Editing an antibody against a Pseudomonas HU protein

The starting design is an antibody Fv that lies along a mostly helical surface of an HU family DNA-binding protein from Pseudomonas. All structures and binding effects here are computed rather than measured.

Target: MNKKELVSSVAKIANVEQKKARLVLDTLLECISTALVNGQKVTLVNFGTFESKQRAPRKGRNPRTGDIVHIPGVQGAKFTAGKGLKVTINS

Starting design: VH: QVQLVQSGAEVKKPGSSVKVSCKASGGTFSKYAISWVRQAPGQGLEWMGGIEPEYDFTNYAQKFQGRVTITADESTSTAYMELSSLRSEDTAVYYCARTKGRLLHYGFAVWGQGTTVTVSS VL: QSVLTQPPSVSEAPRQRVTISCSGSSSIMGNGAVNWYQQLPGKAPKLLIYYNKKRPSGVSDRFSGSKSGTSASLAISGLQSEDEADYYCAAFDYDLSEHVFGGGTQLTVL

The predicted pose of the binder on its target:
Amino acid sequence: MNKKELVSSVAKIANVEQKKARLVLDTLLECISTALVNGQKVTLVNFGTFESKQRAPRKGRNPRTGDIVHIPGVQGAKFTAGKGLKVTINS
Amino acid sequence: QVQLVQSGAEVKKPGSSVKVSCKASGGTFSKYAISWVRQAPGQGLEWMGGIEPEYDFTNYAQKFQGRVTITADESTSTAYMELSSLRSEDTAVYYCARTKGRLLHYGFAVWGQGTTVTVSS
Amino acid sequence: QSVLTQPPSVSEAPRQRVTISCSGSSSIMGNGAVNWYQQLPGKAPKLLIYYNKKRPSGVSDRFSGSKSGTSASLAISGLQSEDEADYYCAAFDYDLSEHVFGGGTQLTVL
């Protein structure tokens, strides 16, 4: 299921126009993104938590040449499932 | 290259209306929000409102609610801003600006050249 | 007064570093991301920084942004005469559903 299919399902179930459902979903995703950019977590009770995660710089090896390369640290995003979601998936 | 080309300067009397156009070239018009920002002489920037063509959504700053109308014509890739009941305080340069994406709350990545509107009796 | 507060002017010598501050309420600065715009004399504004610290393609790495709590900063290193401009911070106010701009800061390179 991709984003377009999810939007269509939400629009049908919630009985709203597809353009409205799409706007709400895109705005929701952007609010989460902005919160993570600001170093904040987004906790959805009974579902899960979105948070930013720092990855340390490290050294690696170019598999094509064998040369040592410096892999810089990056910010990433992490989702941790909450109890409610884990129970639902396992029932 | 993405460009926003605005209509020419206008001289208006108090109580009248002005309609400024903003034609986008390059890229897909409906994938970006268009905002209108004005700047009175010697003053700062002031957001007036904008439109999200992807969602048929328009939002106005409260200061201009009731006087401003923002529209878009996707077939001509042109956005419009109409300001009514003009006063001398509305003398400004009016910019259109394209956001970085489909939503109005994104930053303004591409700006038009500006349209000077002078309101005088 | 502007909802986002900037100093009206700053000045510094060529090749030095200057910072321009921007502060506002938690409803704007806590929830939103800060953008910075440069306006050269007689020109339209240009996006310098978005999402607090990201640079668009074509913007020199002499420009950097940061944000902590309700305060943001634009830093310009290696000052050049062509950096003389007005600089505006901006953020989306999620309570008003509006973009708000700082009052602007005039940079002079002495």

Numbering is sequential along each chain, and antibody residues are marked VH or VL. At one end of the site, VH E54, Y55 and F57 cover target R22, L23 and D26. In the middle, VH L103, VH Y106 and VL Y51 surround target E30. At the other end, VL G32, N52 and K67 hydrogen-bond to target N38, and VL G30 to target Q40. This is the first working design.

Candidate 1 is VL N52R/Y94F. VL N52 hydrogen-bonds to target N38, while VL Y94 grazes target C31 and T34. What verdict describes the consequence for binding?

Prediction: Decline. The drop is large, and no reliable pose emerges. Arginine may be too long to replace the small amide beside target N38, though the two edits cannot be separated.

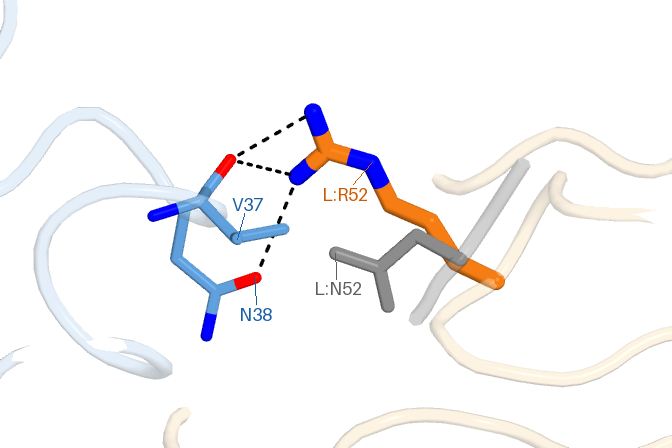
VL N52R near target V37 and N38, with the old side chain gray, the new one orange and the target residues blue. Only one of the repeated predictions is pictured each time, with dashes for its possible hydrogen bonds; the text goes by what most predictions agree on, which may be fewer bonds.

Candidate 2 combines VH L103G with VL Y51F/N52L. VH L103 rests on target D26 and E30, VL Y51 hydrogen-bonds to target E30 and lies against it and V37, and VL N52 bonds to target N38. Verdict?

Prediction: Strongly detrimental, with no dependable placement. Removing a packing side chain and two hydrogen-bonding groups probably takes away too much support.

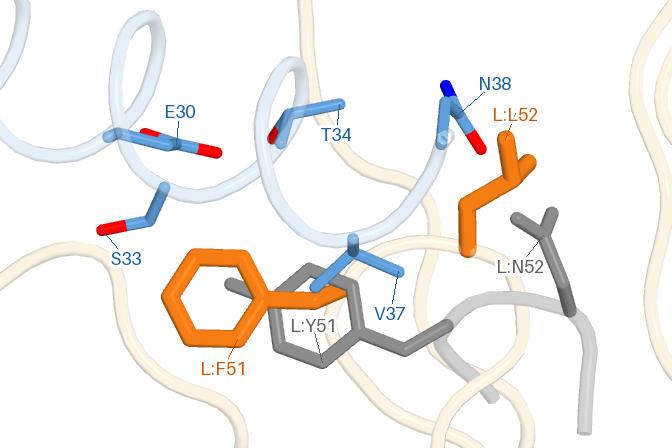
VL Y51F/N52L with target E30, T34, V37 and N38.

Candidate 3 joins VH Y106K to VL A33L/N52V. VH Y106 lies against target E30, VL A33 brushes target T34, and VL N52 bonds to target N38. Does it retain, exceed or fall short of the working design's binding?

Prediction: It falls far short. The pose is uncertain, but valine cannot reproduce asparagine's side-chain hydrogen bond, and lysine may be a poor substitute for a flat ring, even beside an acid.

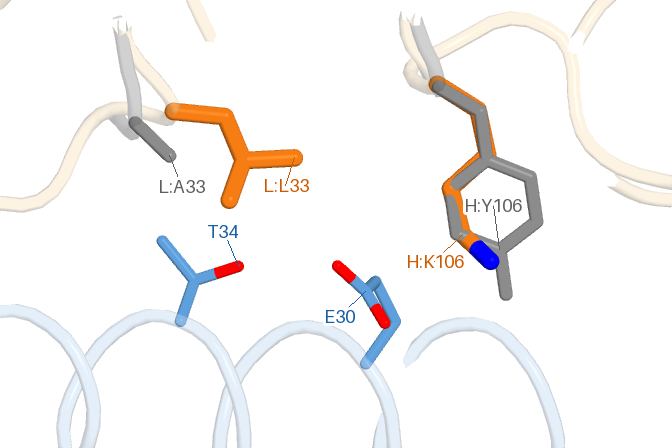
VH Y106K and VL A33L, laid onto the earlier pose, with target E30 and T34.

Candidate 4 is VL G30S/Y51P/Y94E. VL G30 makes a backbone hydrogen bond to target Q40, VL Y51 engages target E30 and V37, and VL Y94 skims target C31 and T34. Is binding better afterward, or not?

Prediction: Not better; it is worse, and the new contacts are unresolved. Proline removes the tyrosine's ring and hydroxyl and could also distort the loop.

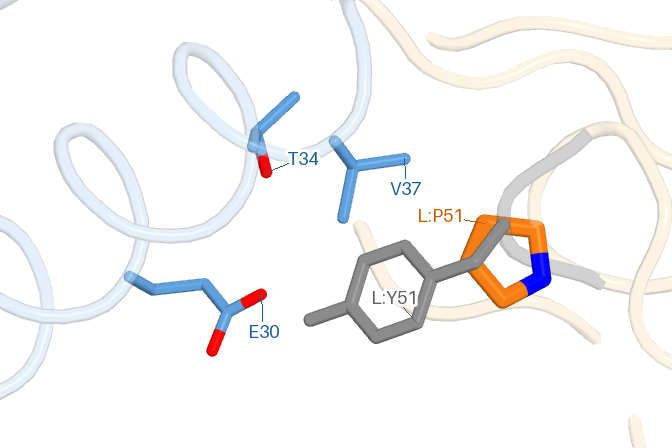
VL Y51P with target E30, T34 and V37.

Candidate 5 pairs VH K100Q with VL G30R. VH K100 has no lasting target contact, and VL G30 has its backbone bond to target Q40. What do these edits do to binding?

Prediction: They enhance it. VL R30 makes backbone hydrogen bonds to both target N38 and Q40, while VH Q100 stays unengaged. The added bond may secure this end of the interface, although neither edit is tested alone. Both enter the working design.

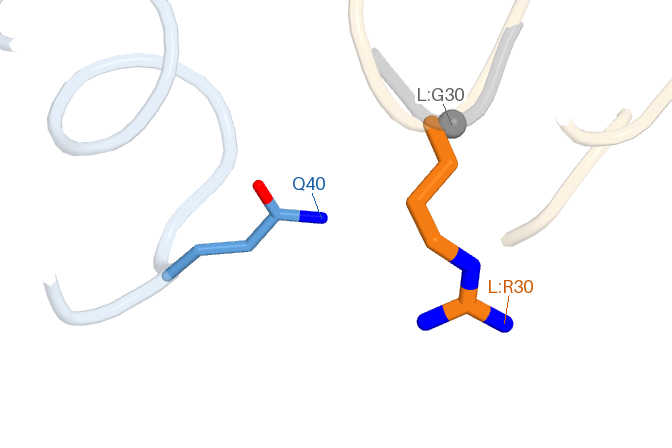
VL G30R with target Q40.

Candidate 6 carries VH E54D and VL G32S. VH E54 forms a salt bridge and a backbone hydrogen bond with target R22, and VL G32 a backbone bond with target N38. What is the effect on binding?

Prediction: None. Binding is about the same, and all these contacts persist. The shorter acid apparently still reaches the arginine, and serine seems small enough to fit. Neither edit is adopted here.

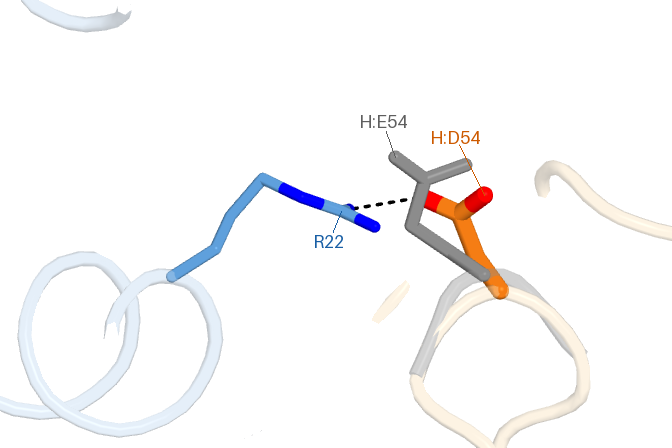
VH E54D with target R22.

Candidate 7 introduces VH F57M and VL G32R. VH F57 sits against target L23, and VL G32 has its backbone bond to target N38. What is the verdict?

Prediction: Detrimental. Both new residues keep those contacts, but VL R30 loses its backbone bond to target Q40. A second bulky, positive residue may shift that loop, and methionine may cover the leucine less well than a ring does.

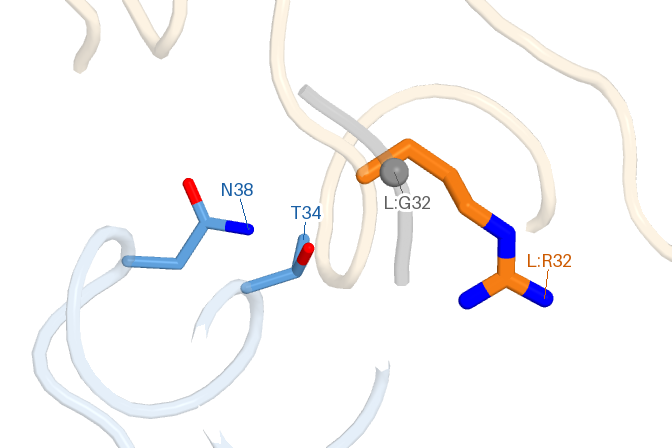
VL G32R with target T34 and N38.

Candidate 8 is VH E52V/Y55A with VL Y51S. VH E52 grazes target L23. VH Y55 lies across target R22, L23 and D26, hydrogen-bonding to the last, and VL Y51 bonds to target E30 and covers V37. Does binding match, exceed or fall short of the working design's?

Prediction: It falls short by a wide margin, without a trustworthy pose. Shrinking both tyrosines likely strips packing and hydrogen bonds from two parts of the site at once.

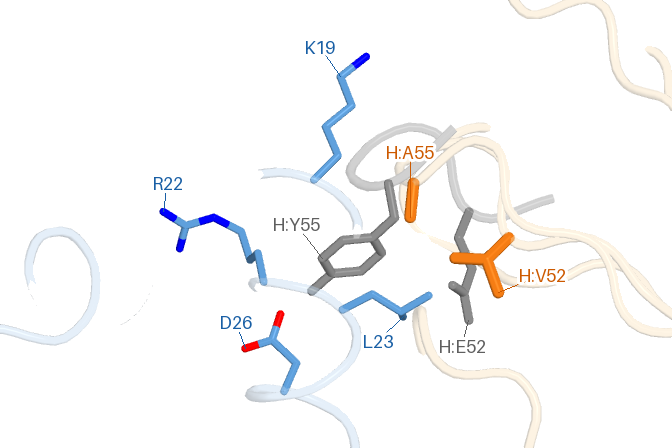
VH E52V/Y55A with target K19, R22, L23 and D26.

Candidate 9 combines VH E54D/Q100S with VL R30G. VH E54 pairs with target R22, VH Q100 has no stable contact, and VL R30 bonds to target N38 and Q40. Is binding better, or not?

Prediction: No, it is worse. VH D54 keeps the bonds to target R22, but VL G30 holds only target Q40, and VH R102 now lies near the like charge of target R22. The lost bond and the repulsion are plausible causes, since VH E54D is tolerated in candidate 6.

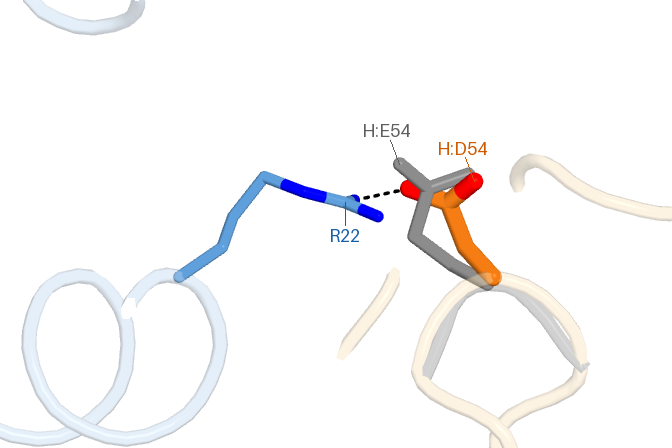
VH E54D beside target R22.

Candidate 10 brings together VH Y55V/D56W and VL R30H. VH Y55 spans target R22, L23 and D26, VH D56 just reaches target K19, and VL R30 bonds to target N38 and Q40. How does binding respond?

Prediction: It is severely impaired, and the antibody cannot be placed reliably. Valine lacks tyrosine's reach and hydroxyl, and swapping an acid for bulky tryptophan may suit the nearby lysine poorly.

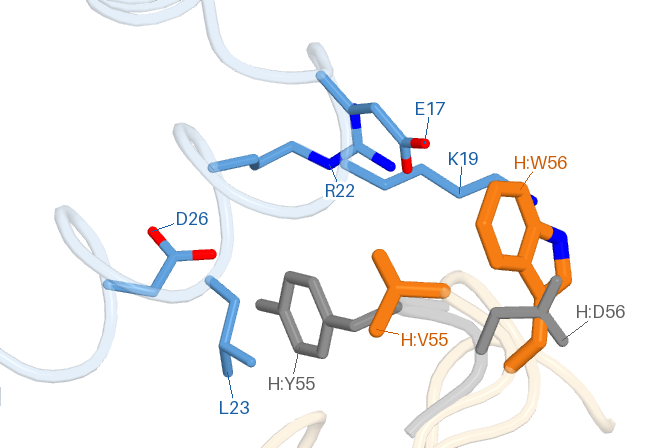
VH Y55V/D56W, laid onto the earlier pose, with target K19, R22, L23 and D26.

Candidate 11 is VL G32Y/A33S/Y51P. VL G32 bonds to target N38, VL A33 lightly touches target T34, and VL Y51 engages target E30 and V37. Which word sums up the binding consequence?

Prediction: Decline, and a steep one. With no settled pose, the cause is uncertain, but a large ring at VL 32 could crowd the target while proline removes the hydrogen bond to target E30.

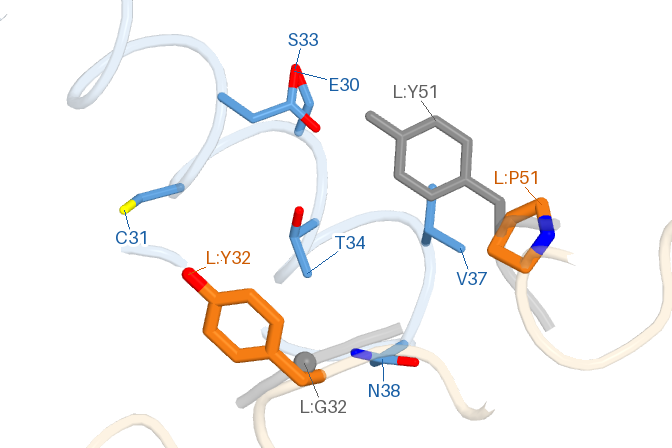
VL G32Y/Y51P with target E30, T34, V37 and N38.

Candidate 12 has VH Y55W/F57D and VL Y51N. VH Y55 and F57 share target L23, the tyrosine also meeting target R22 and D26, while VL Y51 contacts target E30 and V37. Verdict on these edits?

Prediction: Highly detrimental, leaving the pose in doubt. Aspartate is a poor partner for a nonpolar leucine, and neither tryptophan nor asparagine is likely to put a polar group where a tyrosine hydroxyl sits.

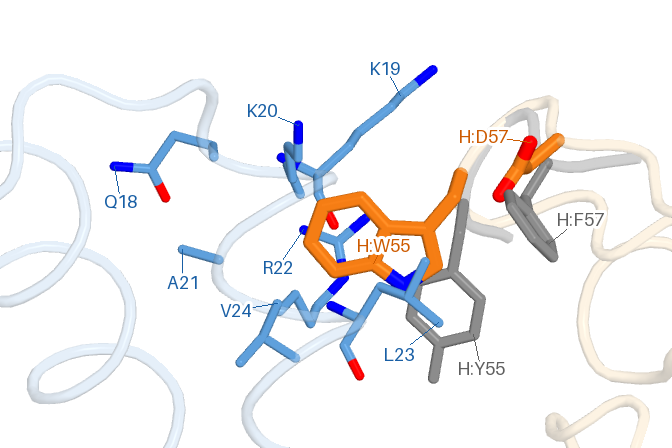
VH Y55W/F57D, laid onto the earlier pose, with target K19, R22, L23 and their neighbours.

Candidate 13 joins VH H105M to VL G32S/K54Q. VH H105 leans on target E30, VL G32 bonds to target N38, and VL K54 makes no consistent contact. Does it retain, exceed or fall short of the working design's binding?

Prediction: It exceeds it. VH M105 still leans on target E30 and VL S32 keeps the backbone bond, so the contacts do not explain the gain. Flexible methionine might fit the glutamate's carbon chain better. All three edits enter the working design.

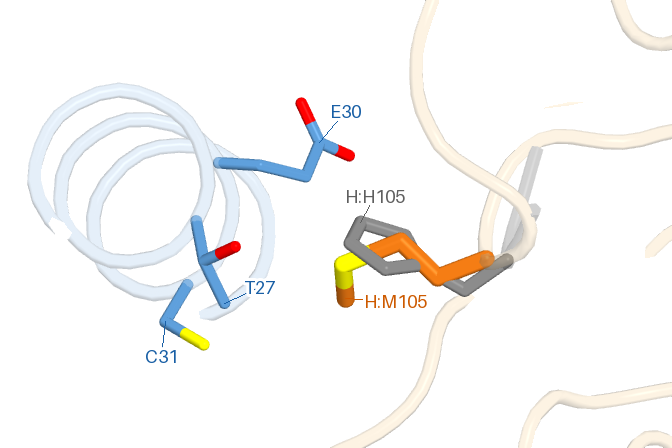
VH H105M with target T27, E30 and C31.

Candidate 14 is VH Y55G/L103Y with VL N31I. VH Y55 covers target R22, L23 and D26, VH L103 rests on target D26 and E30, and VL N31 skims target T34 and N38. Does binding improve, or not?

Prediction: It does not; it is far worse, with no credible pose. Glycine probably leaves a gap in one place, while tyrosine may overfill the leucine's space in another.

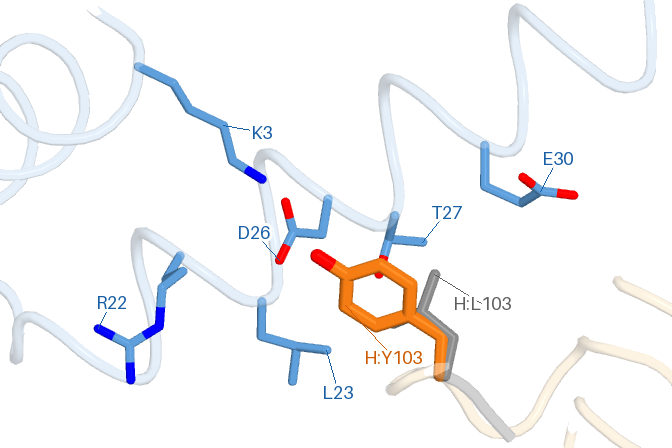
VH L103Y, laid onto the earlier pose, with target L23, D26, T27 and E30.

Candidate 15 combines VH E52A/R102P with VL P56A. VH E52 grazes target L23, VH R102 grazes target D26, and VL P56 has no lasting contact. What happens to binding?

Prediction: It is enhanced. None of the new residues holds a steady contact, but VH L103 now also rests on target T27. Proline may shape that loop favorably, and alanine removes a charge near target L23, though the contributions are not separated. All three edits join the working design.

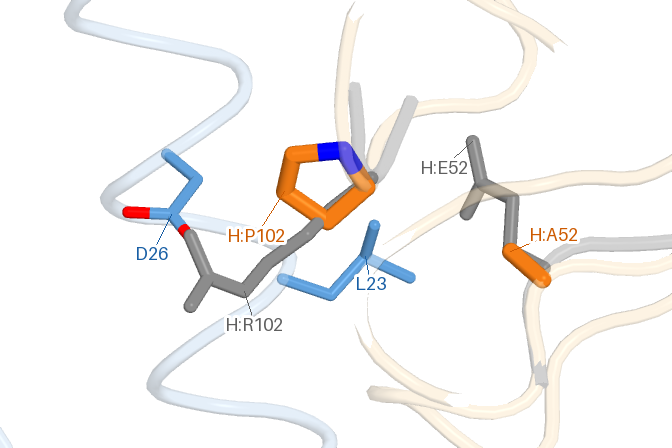
VH E52A/R102P with target L23 and D26.

Candidate 16 carries VH Y55R/F57Q and VL Y51I. VH Y55 engages target R22, L23 and D26, VH F57 covers target L23, and VL Y51 meets target E30 and V37. What follows for binding?

Prediction: Decline. The loss is large. VH R55 keeps packing against target R22 and L23 and forms a salt bridge with target D26, but brings positive charge close to target R22. VH Q57 still meets target L23, while VL I51 keeps only target V37. VH E54 loses its backbone bond to target R22, and VH L103 its contact with target T27. These costs apparently outweigh the new salt bridge.

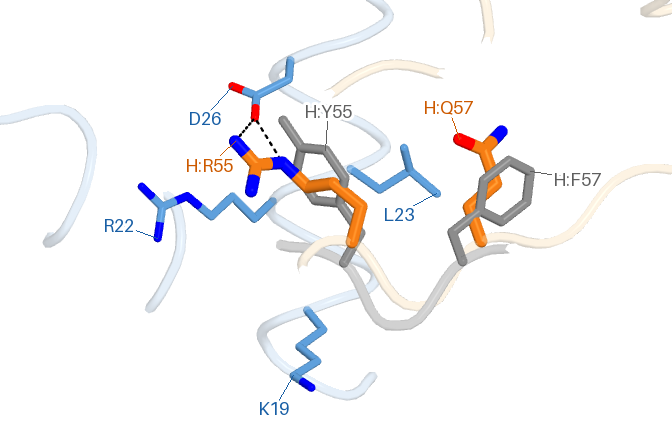
VH Y55R/F57Q with target K19, R22, L23 and D26.

Candidate 17 pairs VH F57K with VL N31P/A33K. VH F57 covers target L23, and VL N31 and A33 both brush target T34 and N38. The verdict?

Prediction: Strongly detrimental. VL K33 gains a salt bridge to target E30 and VL P31 keeps its light contacts, but VH K57 hardly reaches target L23. Packing is also lost between VH L103 and target T27, and between VL Y94 and target C31. The charge pair seems unable to compensate for a looser fit.

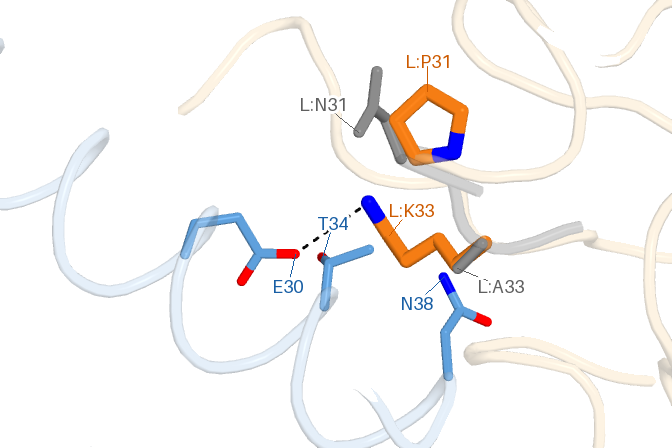
VL N31P/A33K with target E30, T34 and N38.

The best design overall is candidate 15, which accumulates VH E52A/K100Q/R102P/H105M and VL G30R/G32S/K54Q/P56A. It is predicted to bind far better than the start, and its interface is modelled with confidence.

Final design: VH: QVQLVQSGAEVKKPGSSVKVSCKASGGTFSKYAISWVRQAPGQGLEWMGGIAPEYDFTNYAQKFQGRVTITADESTSTAYMELSSLRSEDTAVYYCARTQGPLLMYGFAVWGQGTTVTVSS VL: QSVLTQPPSVSEAPRQRVTISCSGSSSIMRNSAVNWYQQLPGKAPKLLIYYNKQRASGVSDRFSGSKSGTSASLAISGLQSEDEADYYCAAFDYDLSEHVFGGGTQLTVL

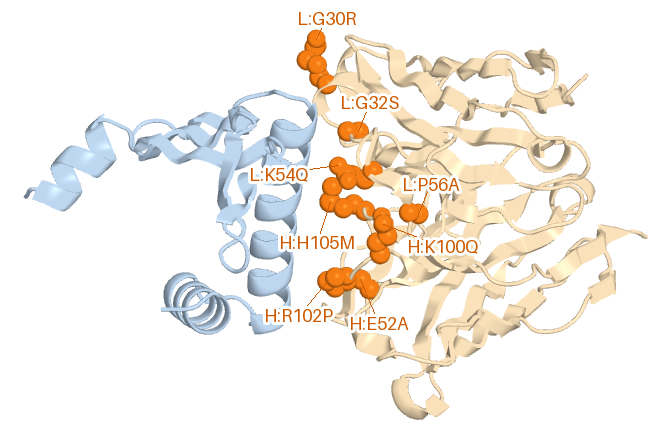
The final complex, with the target pale blue, the binder pale orange and side chains that differ from the start as orange spheres.

Along the target's helical surface, the predictions favor aromatic and nonpolar side chains. Tyrosines at VH 55 and VL 51 combine packing with hydrogen bonds to target D26 and E30, respectively, and VH F57 covers target L23. Every candidate replacing one of these has weaker predicted binding, though always alongside other edits. VH L103, M105 and Y106 enclose target E30, and VL Y94 rests on target C31.

At the ends, the predictions favor polar partners. Acids at VH 54 and 56 pair with target R22 and K19, and either acid appears acceptable at VH 54. Target N38 and Q40 take hydrogen bonds from VL R30, with VL N52, VL K67 and a small residue at VL 32 also bonding to target N38.

The computed gains come from edits around these contacts that leave the existing hydrogen bonds intact. The results argue against bulky residues at VL 32 or 33, replacing the amide at VL 52, placing positive charge beside target R22, and giving up close packing for a new salt bridge.